The target is an antibiotic biosynthesis monooxygenase from Pseudomonadota.

Target sequence: MIFAEMDYPESYSDFHNELKMHLSGYFQRLESGLQGDSWFWIHEQEGKVAIDTFTSMKHQVKAPSSGPHVQKVIQVLQARYKVKVYAEPLPEGHEAHQA

Starting minibinder sequence: NNISKKLGKELKKELAEALVVGFGGKPTKKQKKMIKHQADVLVENLANGKKDVAIQQVENIIIRVYEQFPLTKEQLKKFDALAEKLLKKVKKVQ

The two are predicted to dock like this:
């Protein structure tokens, strides 16, 4: 599920290291990389939260389900960056149901 | 480590096909932009001699498709075949 999308003027490759530094100040268990896209994996007790550009040119906050760990990640991002938070989490890929 | 124009076109097509399947067969407008961008980046990495980065790019694509997309067994078999073929081809680039 997609919970939020960041809004910044840079390309994701130019933004990657700034975001890495910001996230590293708040999360101990952070993995990251910049191969084809920019990705961050945050490991919390409630589960893994992904922040990546796999499906959009700007970073999106992703997890299997909502919870306090997802809310914390969004709050950490909002402390410095413009973030569009979806009122209802979006499915990945072809999840759009037809009426 | 230059690659031929023909090989570059083939790699872009094969990556795009794998991602279309991996995204469930009906990519959104945002997803289509990332498919094209990923294809262009793959060829650029290989053209600049960054073979290890290109391999990591394909491996990370495989991980994210598995983690982020609820594919059927049939879709996963098709994706696996396309992704493995692509990865082997990337590994063979000089």
């Amino acid at each position: 599920m997609i919970f939020a999308e960041m809004d910044y003027p840079e390309s994701y490759s130019d933004f990657h290291n700034e975001l890495k530094m910001h996230l590293s100040g708040y999360f101990q268990r952070l993995e990251s990389g910049l191969q084809g896209d920019s990705w961050f994996w945050i490991h919390e007790q409630e589960g893994k939260v992904a922040i990546d550009t796999f499906t959009s040119m700007k970073h999106q906050v992703k997890a299997p389900s909502s919870g306090p760990h997802v809310q914390k990640v969004i709050q950490v991002l909002q402390a410095r960056y413009k973030v569009k938070v979806y009122a209802e989490p979006l499915p990945e890929g072809h999840e759009a149901h037809q009426a | 480590n230059n690659i031929s124009k023909k090989l570059g076109k083939e790699l872009k097509k094969e990556l795009a096909e794998a991602l279309v399947v991996g995204f469930g067969g009906k990519p959104t407008k945002k997803q289509k932009k990332m498919i094209k961008h990923q294809a262009d980046v793959l060829v650029e990495n290989l053209a600049n001699g960054k073979k290890d980065v290109a391999i990591q790019q394909v491996e990370n694509i495989i991980i994210r498709v598995y983690e982020q997309f609820p594919l059927t067994k049939e879709q996963l078999k098709k994706f696996d075949a396309l992704a493995e073929k692509l990865l082997k081809k990337v590994k063979k680039v000089q």

All structures and outcomes here come from comparing computer predictions of the complex, and none has been measured.

The first design makes two substitutions in the binder's third helix, Arg64Lys and Gln68Phe, and ranks lower than the starting sequence. Arg64 forms salt bridges with the target's Asp37 and Asp52 and lies against its Trp39, Trp41 and Phe54. Lysine lets go of Asp52 and Trp41. Phenylalanine, which has no polar group on its ring, gives up Gln68's hydrogen bonds to target Asp52 and Lys62. Either loss could be responsible, and the starting sequence remains the baseline.

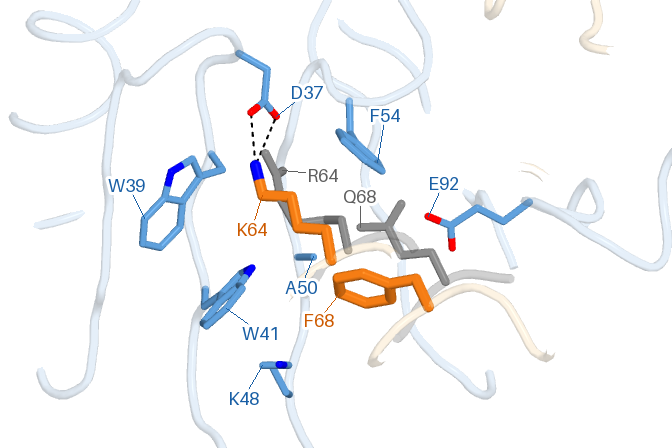
Arg64Lys and Gln68Phe near target Asp37, Trp39, Trp41 and Glu92, with old side chains in gray, new ones in orange and target residues in blue. Throughout, dashed lines are the polar contacts of just the one model drawn; some don't hold up in repeat predictions, and the text doesn't count them.

With Val65Arg, also in the third helix, predicted affinity falls. Valine rests against the target's Phe54, whereas arginine finds no lasting partner, and the binder's Ile63, Gln68 and Phe69 lose contacts too. A long, charged side chain seems a poor substitute for a compact hydrophobic one beside this ring.

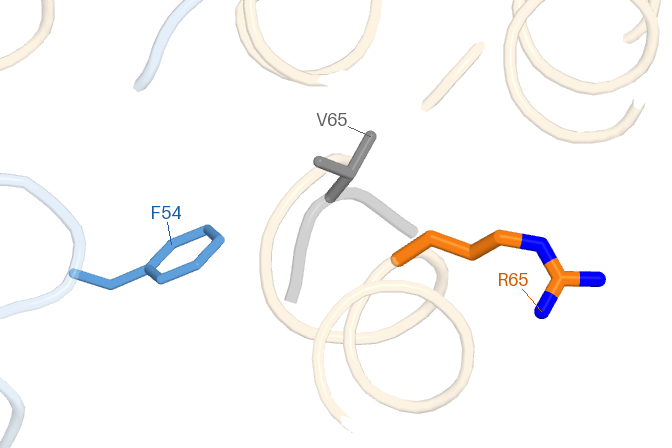
Val65Arg beside the target's Phe54.

Met34Glu, in the second helix, is predicted to impair binding. Methionine lies along the target loop of Thr55, Ser56 and Met57. Glutamate touches Phe54 and hydrogen bonds to the backbone of Thr55, but leaves Ser56 and Met57. New hydrogen bonds also form to the backbone of target Gly36, apparently without making up for the lost packing.

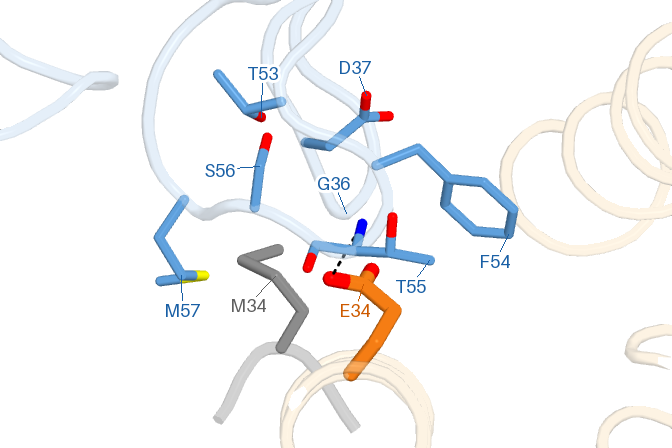
Met34Glu and the target loop from Thr53 to Met57.

Shortening a second-helix side chain with Gln38Asn leaves the ranking about the same. Both amides touch the target's Gly36, and the gains and losses elsewhere appear to balance out. The baseline keeps glutamine.

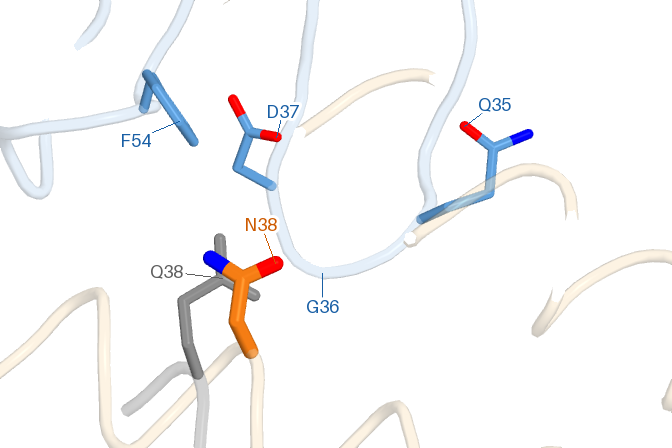
Gln38Asn with target Gln35, Gly36, Asp37 and Phe54.

Gln56Thr in the third helix comes together with Leu71Ser in the loop after it, and the modelled interface deteriorates. Threonine preserves the contact with target Gln35, and serine grazes target His94 where leucine had no regular partner. Farther away, the binder's Phe23, Gln31 and Met34 all lose touch with target Thr55. That may explain the drop, though it cannot be assigned to either substitution.

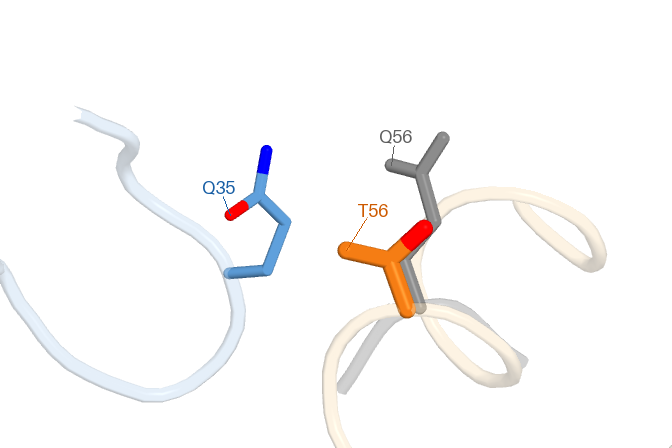
Gln56Thr next to the target's Gln35.

The design combining His37Lys in the second helix with Gln68Tyr in the third ranks higher. Lys37 touches target Gly36, abandoning histidine's hydrogen bond to Tyr12 and its contact with Met57. Tyr68 keeps a hydrogen bond to target Asp52 while laying its ring against Asp52, Phe54, Lys62 and Glu92. A polar tip on a broad aromatic surface plausibly suits this mixed patch, although this design cannot separate the two effects. Both substitutions enter the baseline.

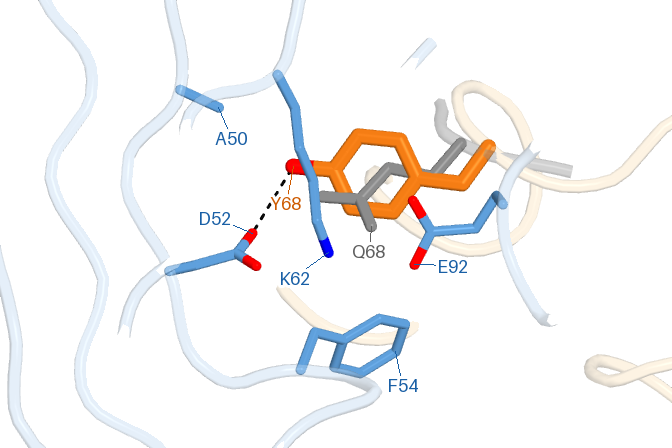
Gln68Tyr among target Asp52, Phe54, Lys62 and Glu92.

Predicted affinity rises with Val41Ser, in the second helix. Valine simply sits against the target's Gly36, while the serine hydroxyl makes a hydrogen bond to that residue's backbone. Glycine has no side chain to shield its main chain, so a small polar partner can get close, which is the likely source of the gain. Ser41 is carried forward.

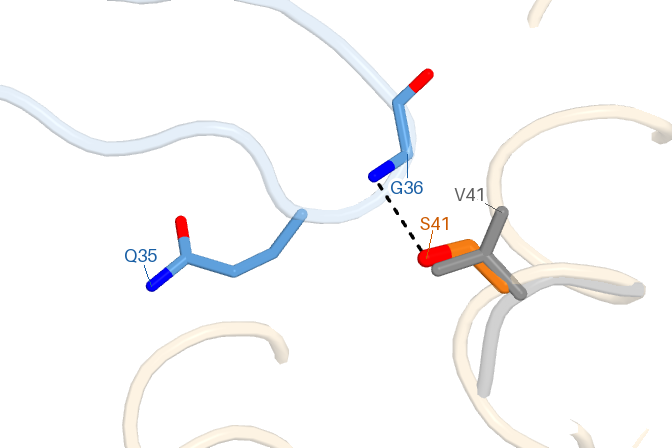
Val41Ser with the target's Gln35 and Gly36.

Ile63Phe, in the third helix, ranks lower than the baseline. Both side chains lean on the target's Trp41, and no other contact changes. Pairing one aromatic ring with another can look attractive, but it does not help here, and the contacts do not show why.

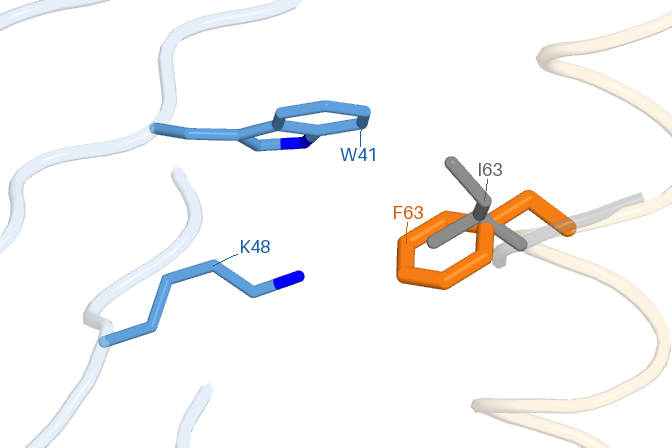
Ile63Phe near target Trp41 and Lys48.

Tyr68Ala is predicted to impair binding. Alanine still touches target Glu92, but the hydrogen bond to Asp52 and the contacts with Phe54 and Lys62 disappear. The binder's Arg64 also loses its hold on target Asp52 and Trp39. This suggests that tyrosine both makes its own contacts and helps position the arginine one helical turn away.

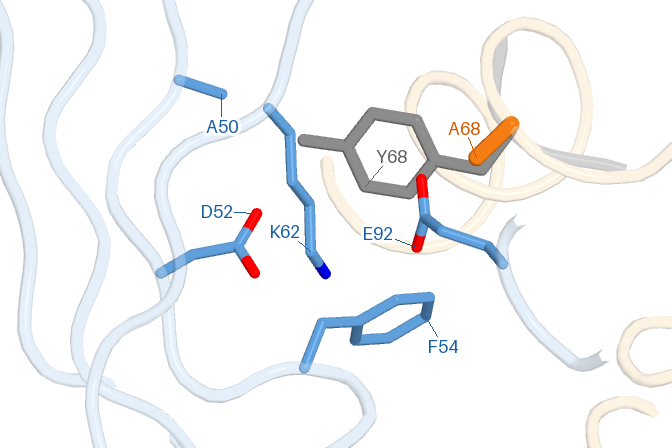
Tyr68Ala with target Asp52, Phe54, Lys62 and Glu92.

When Lys30Asp and Gln38His are made together in the second helix, the modelled interface improves. Position 30 only brushes target Thr55 and Ser56, before and after. Gln38 touches target Gly36 and hydrogen bonds to Asp37, whereas His38 settles against Asp37 and Phe54 and hydrogen bonds to the Phe54 backbone. The binder's Met34 also regains contact with target Thr55 and Ser56. Histidine makes the more visible change, but the charge reversal may contribute, and both join the baseline.

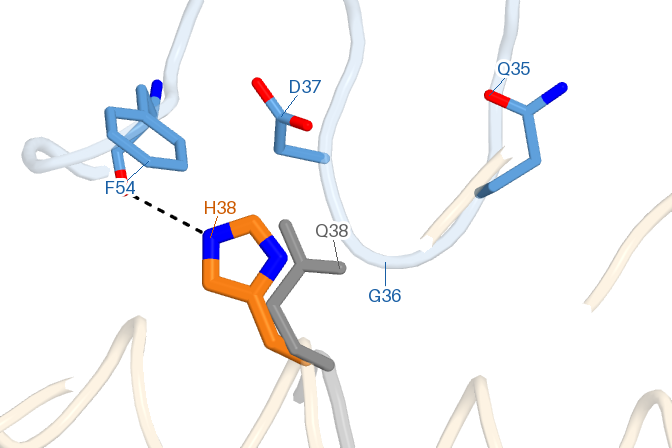
Gln38His beside target Gly36, Asp37 and Phe54.

Three third-helix substitutions, Val53Thr, Ile61Met and Arg64Ile, produce a design that ranks far lower. Thr53 meets target Gln35 more fully than valine does, and Met61 stays on target Phe54. Ile64 retains contact with the target's Trp41 and Phe54, but loses Trp39 and cannot form salt bridges to Asp37 and Asp52. The binder's Tyr68 also parts from Asp52 and Phe54. Removing the positive charge from between the aspartates is the likeliest cause, though it is not tested alone.

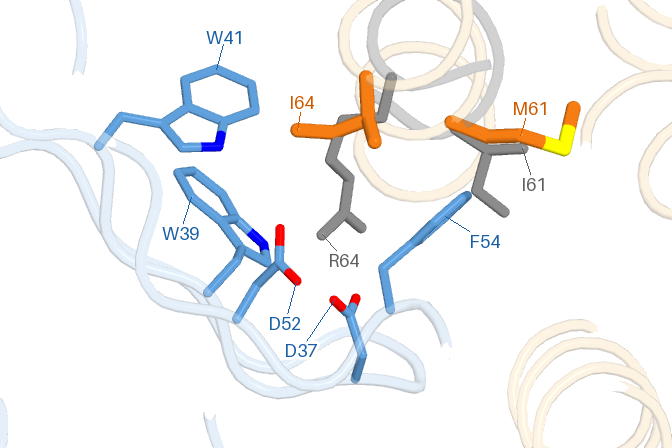
Arg64Ile and Ile61Met with target Asp37, Trp39, Trp41, Asp52 and Phe54.

Gln31Glu, in the second helix, leaves predicted binding essentially unchanged. Glutamate has nearly the shape of glutamine and rests on target Thr55 just as it does, so the added charge seems to matter little. The substitution is not kept.

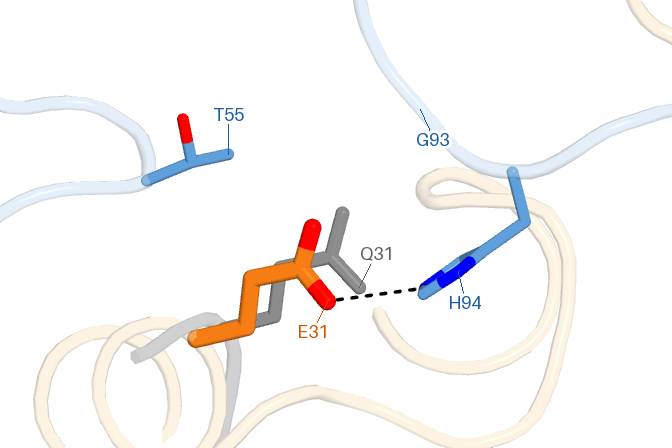
Gln31Glu near target Thr55, Gly93 and His94.

Met34Glu returns on the current baseline, and predicted affinity falls sharply. Methionine now nestles among the target's Tyr12, Asp37 and the stretch from Phe54 to Met57. Glutamate keeps only Tyr12, to which it hydrogen bonds, and the binder's His38 loses its bond to the Phe54 backbone. The penalty is larger than before, perhaps because methionine has more packing to lose and a carboxylate is unwelcome near Asp37.

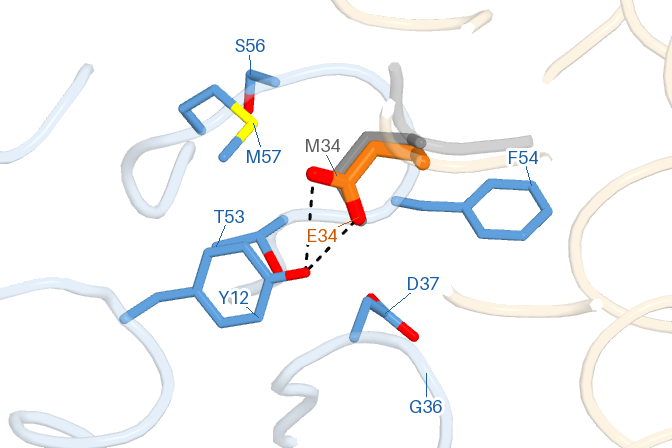
Met34Glu among target Tyr12, Asp37, Phe54, Ser56 and Met57.

With Tyr68Thr, the modelled interface deteriorates. Threonine touches only the target's Glu92, losing the hydrogen bond to Asp52 and the contacts with Phe54 and Lys62. It carries a hydroxyl as tyrosine does, but probably holds it too close to the helix to reach the aspartate.

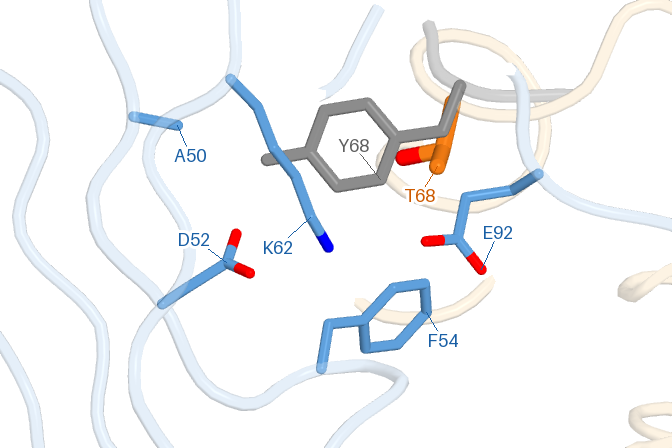
Tyr68Thr and the target's Asp52, Phe54, Lys62 and Glu92.

Tyr68His ranks lower as well. Histidine hydrogen bonds to target Glu92 in place of Asp52, and it does not reproduce tyrosine's contacts with Phe54 and Lys62. A polar ring is evidently not enough, and the position appears to need tyrosine's length too.

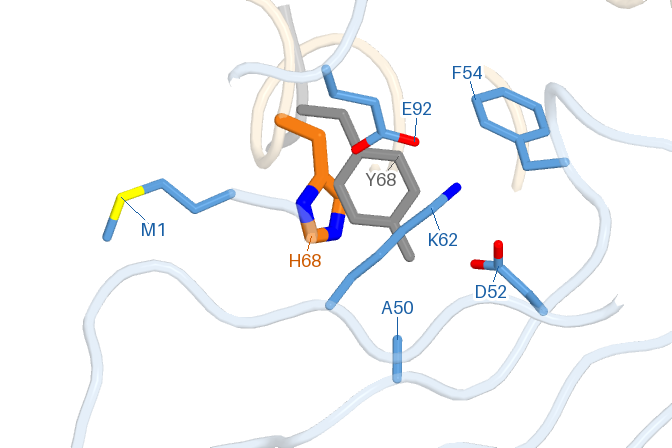
Tyr68His alongside target Asp52, Phe54, Lys62 and Glu92.

Pairing Gln31Glu with Ile55Val, in the third helix, makes no appreciable difference to the ranking. Glu31 stays on target Thr55 and adds a hydrogen bond to His94, while neither side chain at position 55 engages the target consistently. An extra hydrogen bond need not bring a predicted gain, and the baseline stands.

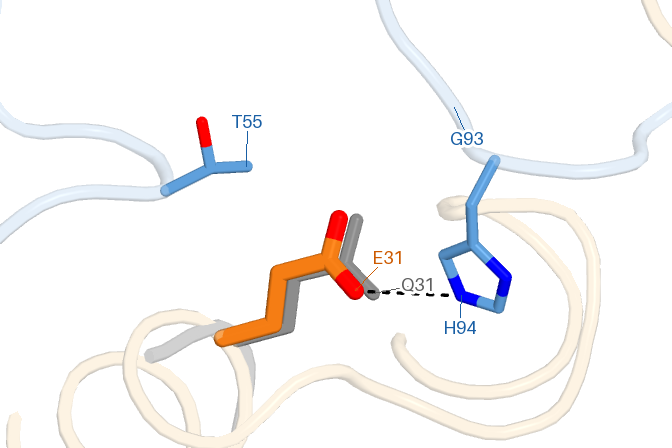
Gln31Glu with the target's Thr55, Gly93 and His94.

Gln31Glu combined with two loop substitutions, Asn1Ser and Lys26Asn, is predicted to improve binding. Neither loop position has a persistent contact with the target, before or after. Glu31 still rests on target Thr55 and now sits near the like charge of Glu92, while the binder's Thr28 and Asn60 lose contact with target Glu95 and Trp39, respectively. These contacts do not explain the gain. All three substitutions are kept.

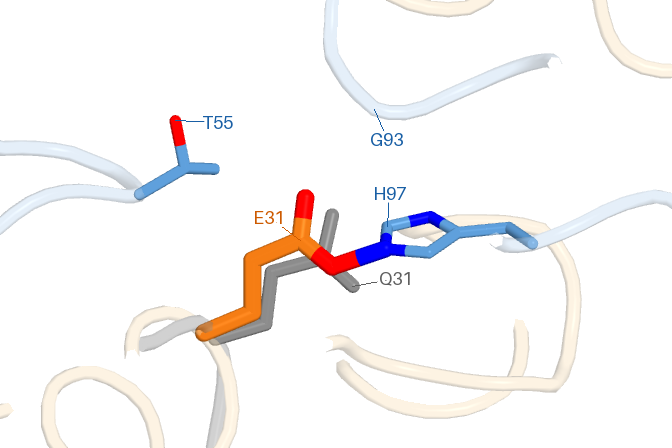
Gln31Glu near target Thr55, Gly93 and His97.

This last design is the best overall and ranks far higher than the start, with a confidently predicted interface. It carries Asn1Ser, Lys26Asn, Lys30Asp, Gln31Glu, His37Lys, Gln38His, Val41Ser and Gln68Tyr.

Final sequence: SNISKKLGKELKKELAEALVVGFGGNPTKDEKKMIKKHADSLVENLANGKKDVAIQQVENIIIRVYEYFPLTKEQLKKFDALAEKLLKKVKKVQ

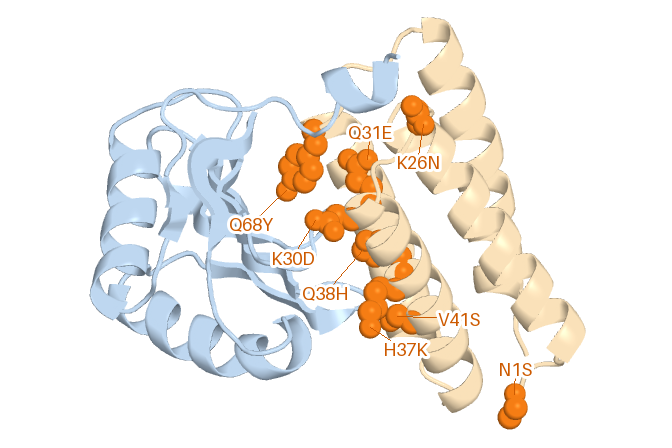
The final complex, with the target in pale blue, the binder in pale orange and side chains that differ from the start as orange spheres.

The predictions favor a binder that surrounds the target's Phe54 with hydrophobic and aromatic side chains while giving polar partners to nearby Asp37 and Asp52. On the binder's third helix, that means arginine at 64 to bridge the aspartates, and tyrosine at 68 to reach Asp52 while covering Phe54 and Lys62. The case for tyrosine rests on single substitutions, whereas arginine is only ever replaced alongside other changes. The binder's Phe23, Ile61 and Val65 supply the remaining nonpolar surface around Phe54.

On the second helix, the predictions favor a flexible, nonpolar methionine at 34, lying along the target loop from Phe54 to Met57. They also favor side chains that hydrogen bond to exposed target backbone: serine at 41 for Gly36 and, less certainly because it arrives with Asp30, histidine at 38 for Phe54. Binder position 31 accepts either glutamine or glutamate.

The changes to avoid, by these predictions, are glutamate at 34, arginine at 65, phenylalanine at 63, a shorter side chain in place of Tyr68 and, probably, the loss of Arg64. New hydrogen bonds seem most useful when the surrounding packing survives, and a poor trade when they come at its expense.